Q: Which surface of the target does the binder cover? The target is a cupin type-2 domain-containing protein from unclassified Bacteroidota, and the binder is a nanobody.

Target: MKIAGNIFNSSINQNDPSEVFDTLFDGSVKIERILSSGHTTPGGQWYDQPADEWVLLIQGSAKLLFAENEEVTLEAGDYIFIPAHQKHRVSYTSSEPSCIWLAIHGQLKNIFLQK

Starting nanobody: QVQLQESGGGLVMTGGSLRLSCAVSGRTDSIKAAAWFRQAPGKEREFVSGMDWSTEGRYSADSVKDRFTISRDKTKNTVYLQMNSLKPEDTAVYYCAADKVNYGLAGFLEEQLDYWGQGTQVTVSS

Co-folded model of the target and the binder:
Amino acid sequence: MKIAGNIFNSSINQNDPSEVFDTLFDGSVKIERILSSGHTTPGGQWYDQPADEWVLLIQGSAKLLFAENEEVTLEAGDYIFIPAHQKHRVSYTSSEPSCIWLAIHGQLKNIFLQK
Amino acid sequence: QVQLQESGGGLVMTGGSLRLSCAVSGRTDSIKAAAWFRQAPGKEREFVSGMDWSTEGRYSADSVKDRFTISRDKTKNTVYLQMNSLKPEDTAVYYCAADKVNYGLAGFLEEQLDYWGQGTQVTVSS
């Protein structure tokens, strides 16, 4: 058995102005590492996805804005479950330190709640 | 290289519907996201709707809230914008755009999209 990788790997090009995505697993669920640094969803844009998302903030701090002006602040180590079709956007991500996210996408209610 | 060509624009009455098409040609397997922008006369180009190809997540602008839906037909390499309940303020040139990167939490920024079509005119009359 061998180590598949390290989520703190910093070989990613730091000159790219957009978020950086690494697919860690792509099967019945998709697991991604996301690197962001001050990136936010532009004002007036809302994200709506067909899959459930479980997301952990490994490093940094961030704010998520949900419909009806509900804001959730995340610190390093926090995780949240975002159900499919829950509209949201990112209103803040820290740059020092930058954010490292681990996201799991899929039909997670079906997987996590199976008996 | 990737090329985008819009079609389906035209004149429509208030409350009507149109479907815009964006034919994607060239190295289509490299595309990870697509979006629609629009520009009214004398205004800056603004985001309308976008789609991440990997998660099939969709972004929408508040200005078109629930009236416009982006979709794609992977077999035809075509991106669509279904526009319903059209209003005079929707009058604009509509542009298709695409990019090789996924769009997650950051949404869609005009300066980050590499490929653009020439635009198609939509005119909504009262």

A: It covers the target strand from Gln45 to Asp48 and a neighboring patch that includes Glu19, Phe21, Thr41, Val90 and Trp101. The nanobody's CDR2 loop and adjoining framework pair with the strand, while its CDR3 loop lies over the patch. Numbering is sequential along each chain, with no antibody scheme. All structures and outcomes here are predictions, untested by experiment.

Q: The first round changes the binder's serine 54 to glycine and leucine 105 to glycine. What happens?

A: Predicted binding is about the same, so the starting design stays. Ser54 gives up a hydrogen bond to target Lys30. Position 105 loses its packing against target Val90 and Trp101 and its backbone bonds to Glu19 and Thr41. The contacts don't explain why this costs so little.

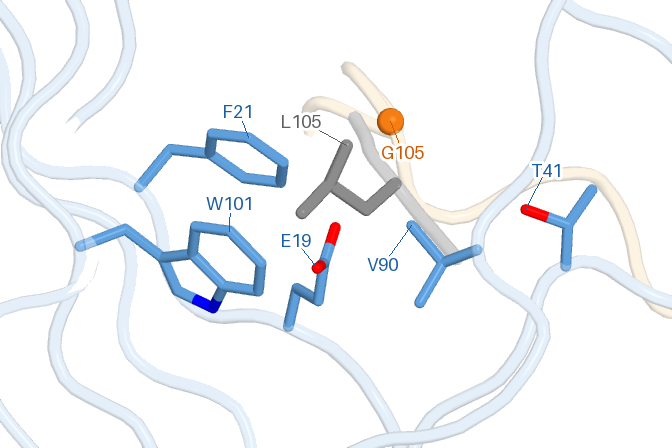
Leucine 105 to glycine near target Glu19, Thr41, Val90 and Trp101, with the old side chain gray, the new residue orange and the target blue. Dashes in these pictures mark polar contacts in a single prediction; the text follows the consensus of the predictions, so the two can differ.

Q: What about arginine 58 to lysine with glycine 104 to arginine?

A: This is a better predicted binder and becomes the best design so far. Lys58 keeps the backbone bond to target Asp48. Where Gly104 only grazed the surface, Arg104 lies against target Phe21 and Tyr47, forms a salt bridge with Glu32 and bonds to Glu19 through its backbone. A long, positive side chain plausibly suits this aromatic and acidic site, though neither replacement is tested alone.

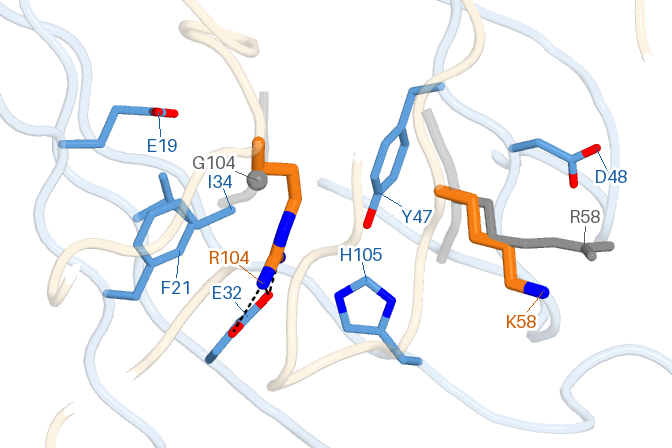
Glycine 104 to arginine and arginine 58 to lysine, with target Phe21, Glu32, Tyr47 and Asp48.

Q: And arginine 104 to glycine with alanine 106 to glycine?

A: The modelled interaction gets weaker, and the pair is dropped. The arginine's salt bridge and aromatic packing disappear, and position 106 no longer rests on target His39. Either loss could contribute.

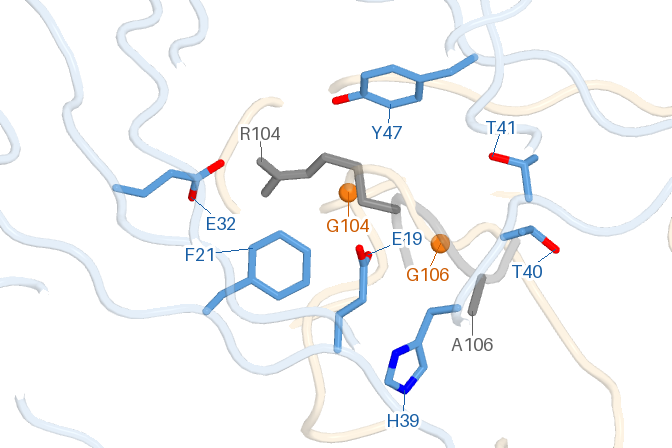
Arginine 104 to glycine and alanine 106 to glycine, with target Phe21, Glu32, His39 and Tyr47.

Q: How does glycine 57 to asparagine fare with phenylalanine 108 to leucine?

A: The pair is computed to be strongly unfavorable. Gly57 sat lightly against target residues 47 to 50, and the Phe108 backbone bonded to target Gln45. The variant cannot be placed reliably, so there are no new contacts to interpret.

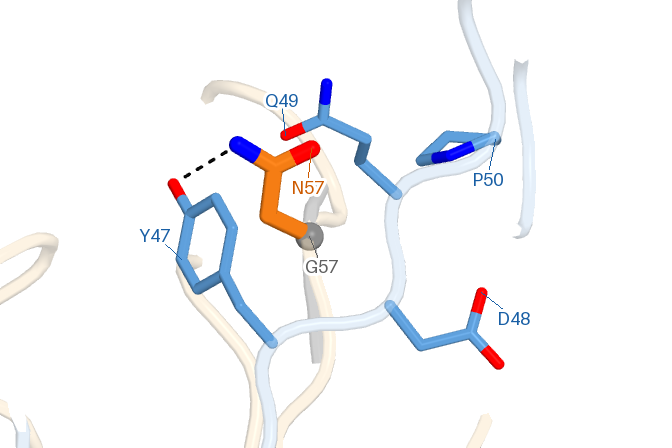
Glycine 57 to asparagine beside target Tyr47, Asp48, Gln49 and Pro50.

Q: What comes of glycine 57 to arginine and tyrosine 59 to leucine?

A: They make a poorer predicted binder. Tyr59 had rested against target Thr41, Gln45, Trp46 and Tyr47, but the new arrangement is uncertain. This round and the previous one both remove Gly57, suggesting that its small size or backbone freedom matters.

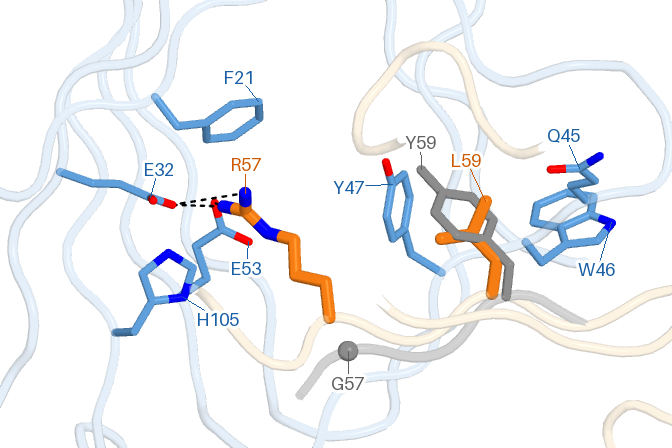
Glycine 57 to arginine and tyrosine 59 to leucine, with target Gln45, Trp46 and Tyr47.

Q: What about serine 54 to glutamine with arginine 104 to tryptophan?

A: The modelled interaction holds level, and neither replacement is kept. Gln54 adds hydrogen bonds to target Thr23 and Glu32. Trp104 forfeits the salt bridge, but keeps the aromatic packing, reaches target Ile34, Val55 and Trp101, and bonds to Glu53. Binder Tyr59 meanwhile loses much of its packing, so gains and losses may cancel.

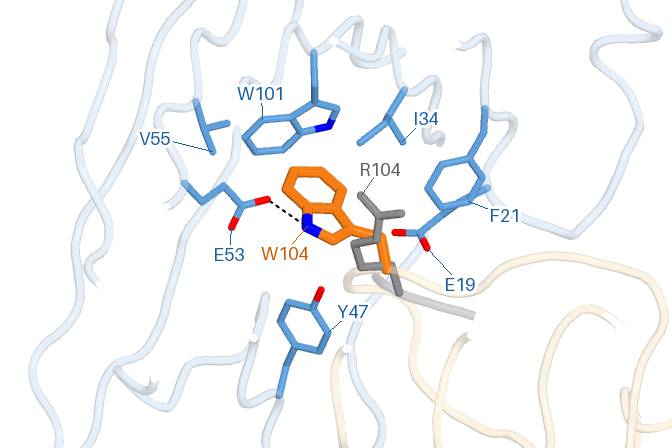
Arginine 104 to tryptophan among target Phe21, Ile34, Tyr47, Glu53 and Trp101.

Q: And valine 101 to isoleucine with leucine 105 to asparagine?

A: Predicted binding is essentially unchanged, so the best design so far stands. Ile101 has less contact with target Ser18 than valine had. Asn105 keeps the backbone bonds and trades packing on target Trp101 for hydrogen bonds to Glu19 and Ser36, so this site appears to accept a polar group too.

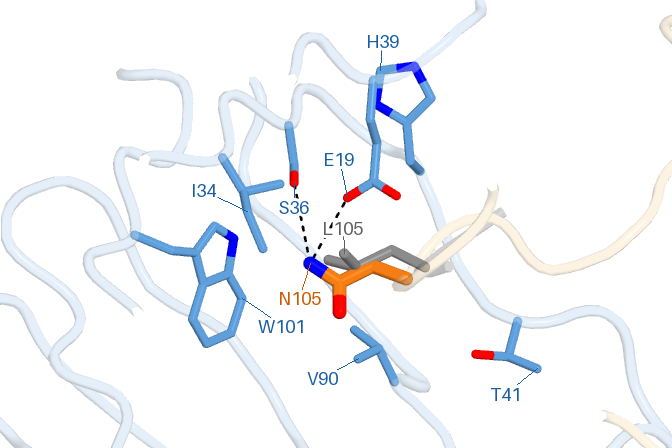
Leucine 105 to asparagine, with target Glu19, Ser36, Val90 and Trp101.

Q: What happens with tyrosine 103 to arginine and leucine 105 to phenylalanine?

A: The modelled interaction gets stronger, and both are carried forward. Phe105 retains the backbone bonds and the contact with target Val90 and Trp101 while adding Ile34, so its ring may fill this hydrophobic pocket more fully. Arg103, like the tyrosine, only skims target Glu19, though its charge could help. Binder Arg104 also gains a salt bridge to target Glu53.

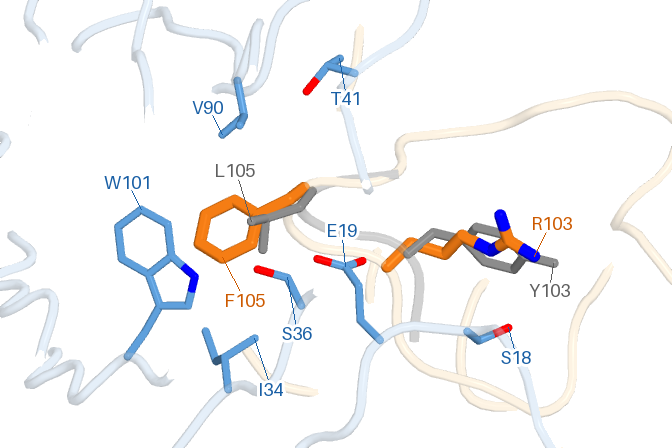
Leucine 105 to phenylalanine and tyrosine 103 to arginine, with target Glu19, Ile34, Val90 and Trp101.

Q: How about tyrosine 59 to serine with alanine 106 to proline?

A: That is computed to be unfavorable and is set aside. Ser59 loses the tyrosine's packing on target Tyr47. Pro106 still touches target Glu19 but loses the backbone bond to it, as expected of a residue with no amide hydrogen, and no longer meets His39.

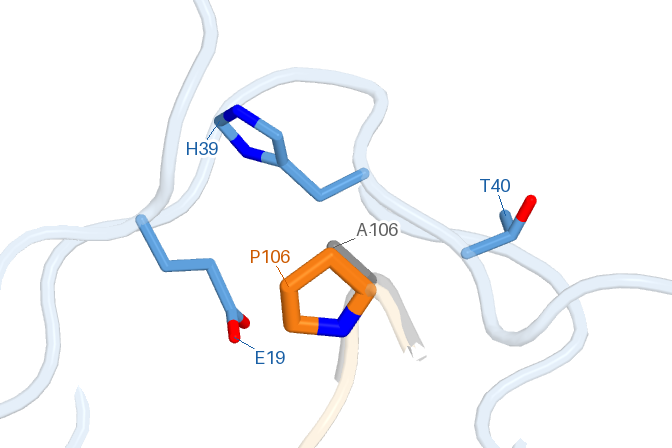
Alanine 106 to proline beside target Glu19, His39 and Thr40.

Q: What do arginine 104 to asparagine and glycine 107 to valine do?

A: They give a far poorer predicted binder, with no dependable placement on the target. Arg104 had contacted target Phe21, Tyr47, Glu53 and His88, and asparagine is shorter and uncharged. Valine might also strain the loop where Gly107 passed target Pro42 and Gln45, but both explanations are inferences.

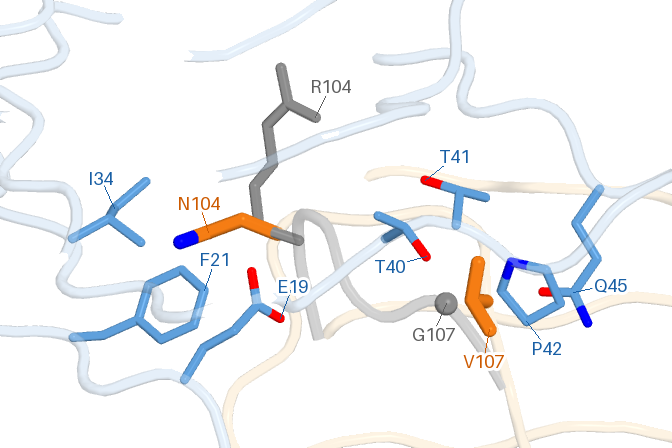
Arginine 104 to asparagine and glycine 107 to valine, overlaid on the earlier design's pose near target Phe21, Pro42 and Gln45.

Q: And glycine 57 to methionine with arginine 104 to threonine?

A: The modelled interaction gets much weaker, and the binding geometry is again unresolved. Threonine probably cannot span the target's aromatic and acidic residues as arginine did, while methionine adds bulk beside the target strand. Their effects cannot be separated.

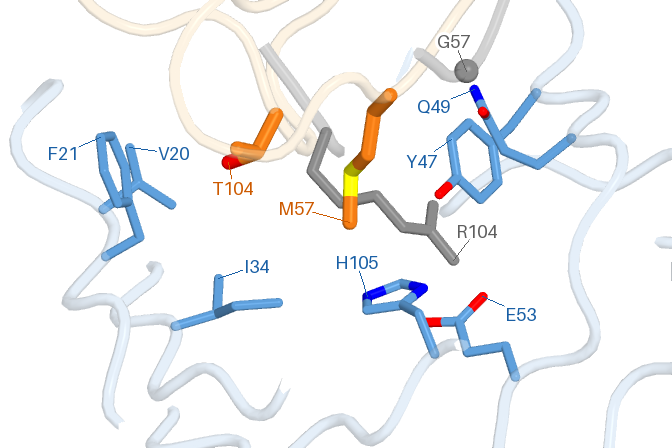
Arginine 104 to threonine and glycine 57 to methionine, with target Phe21, Tyr47, Gln49 and Glu53.

Q: What about phenylalanine 108 to leucine with leucine 109 to methionine?

A: The pair is computed to be neutral and is not adopted. Leu108 keeps the backbone bond to target Gln45, and Met109 sits on Pro42 as leucine did, although binder Arg104 loses its salt bridge to target Glu53. Since Leu108 is tolerated here, Asn57 looks the likelier cause of the fourth round's result.

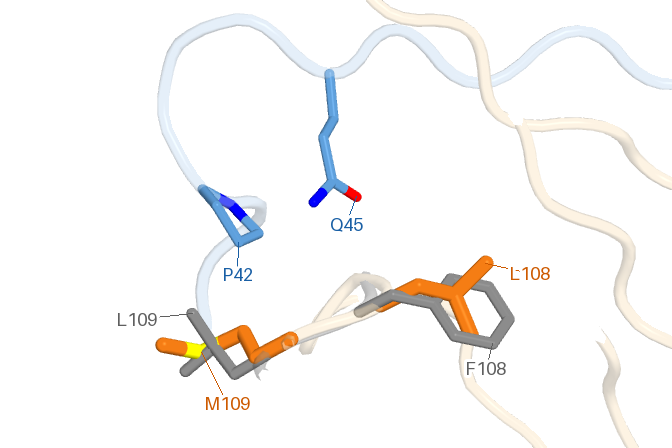
Phenylalanine 108 to leucine and leucine 109 to methionine, with target Pro42 and Gln45.

Q: How do serine 54 to tyrosine and glycine 57 to proline fare?

A: The result is a poorer predicted binder. Tyr54 leans on target Lys30 and Glu32, where serine made hydrogen bonds, and Pro57 presses against target Tyr47 and Gln49. Binder Thr55 loses its bond to Tyr47, and Arg104 its bridge to target Glu53. The added packing apparently does not repay the lost polar contacts.

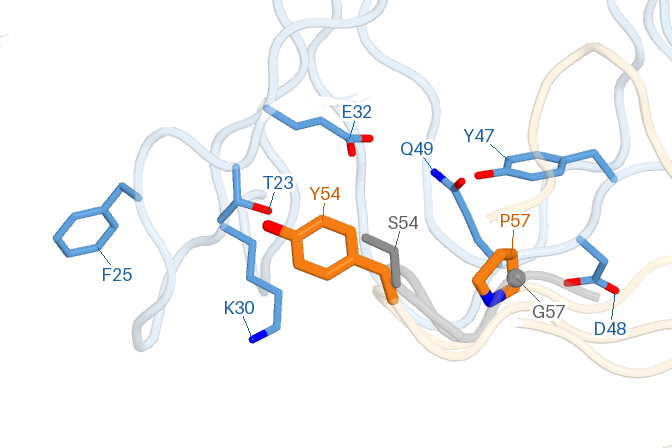
Serine 54 to tyrosine and glycine 57 to proline, with target Lys30, Glu32, Tyr47 and Gln49.

Q: What follows from tyrosine 59 to asparagine and alanine 106 to serine?

A: The modelled interaction gets much stronger, making this the best design so far. Ser106 keeps the backbone bond to target Glu19 and adds one from its hydroxyl, a good partner for a carboxylate. Asn59 only brushes the target strand where tyrosine packed, while binder Ser54 and Thr55 settle against target Phe21. Either change may explain the gain, which comes despite binder Asp52 nearing the like-charged Glu19 and Arg104 losing its bridge to target Glu53.

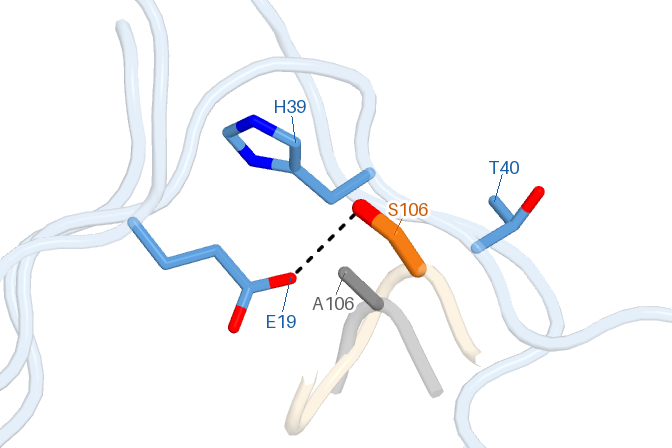
Alanine 106 to serine beside target Glu19, His39 and Thr40.

Q: And arginine 103 to lysine with serine 106 to glycine?

A: This is a far poorer predicted binder. Lys103 makes no consistent target contact, where arginine grazed Glu19, and Gly106 holds that residue by its backbone alone. Binder Ser54 and Thr55 also leave target Phe21. This supports a role for the serine hydroxyl without isolating it.

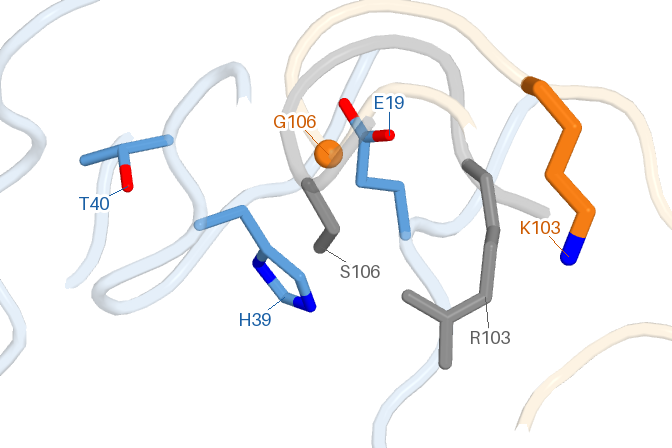
Serine 106 to glycine and arginine 103 to lysine, with target Glu19, His39 and Thr40.

Q: What about phenylalanine 105 to tryptophan with phenylalanine 108 to asparagine?

A: Together they are computed to be strongly unfavorable. Trp105 still meets target Val90 and Trp101, but leaves Ile34, Ser36, His39 and Thr93 for Tyr47 and His88, perhaps because it is too large for the phenylalanine's place. CDR2 also loses its packing on target Phe21. Asn108 keeps the backbone bond to target Gln45, though it may still contribute to the decline.

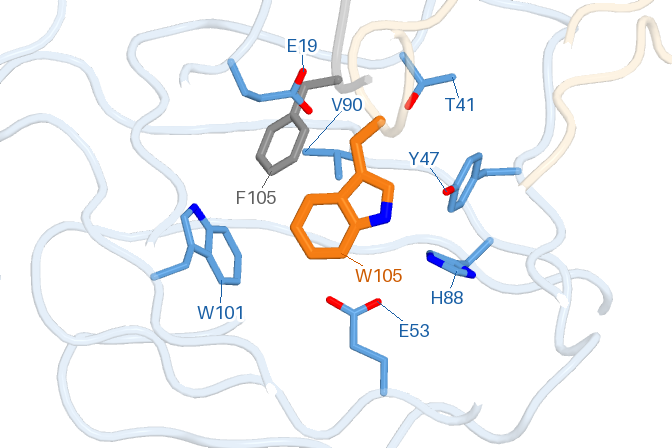
Phenylalanine 105 to tryptophan among target Tyr47, His88, Val90 and Trp101.

Q: Which design is best overall?

A: The one from the fourteenth round, a far better predicted binder than the start. It carries the replacements Lys58, Asn59, Arg103, Arg104, Phe105 and Ser106.

Its sequence: QVQLQESGGGLVMTGGSLRLSCAVSGRTDSIKAAAWFRQAPGKEREFVSGMDWSTEGKNSADSVKDRFTISRDKTKNTVYLQMNSLKPEDTAVYYCAADKVNRRFSGFLEEQLDYWGQGTQVTVSS

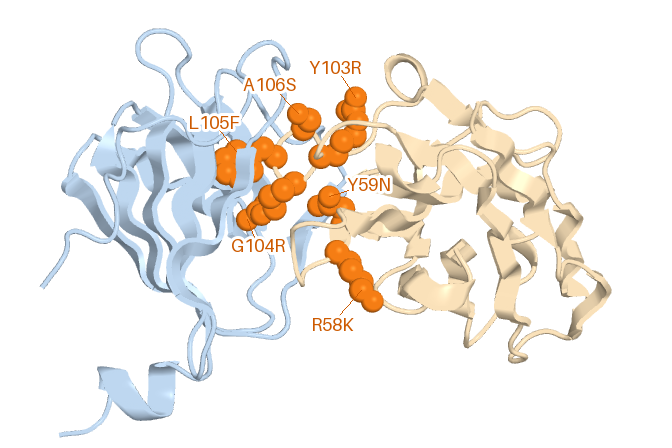
The whole final complex, with the target pale blue, the binder pale orange and the side chains that differ from the start as orange spheres.

Q: What does this target want from a binder?

A: Because replacements come in pairs, each preference is an inference. The predictions favor backbone pairing of binder positions 58, 60 and 62 with target Asp48, Trp46 and Gly44, with glycine kept at binder position 57. Position 59 need not be aromatic, although only asparagine appears in an improved design.

In CDR3, they favor a large side chain at 104, arginine or tryptophan, that covers target Phe21 and Tyr47 and reaches polar partners. Phenylalanine looks best at 105, against target Ile34, Val90 and Trp101, though smaller residues are tolerated in place of leucine. At 106 they favor serine, a small hydrogen-bond donor for target Glu19. They argue against replacing Gly57, putting short side chains at 104, and using glycine or proline at 106, and more tentatively against tryptophan at 105 or valine at 107.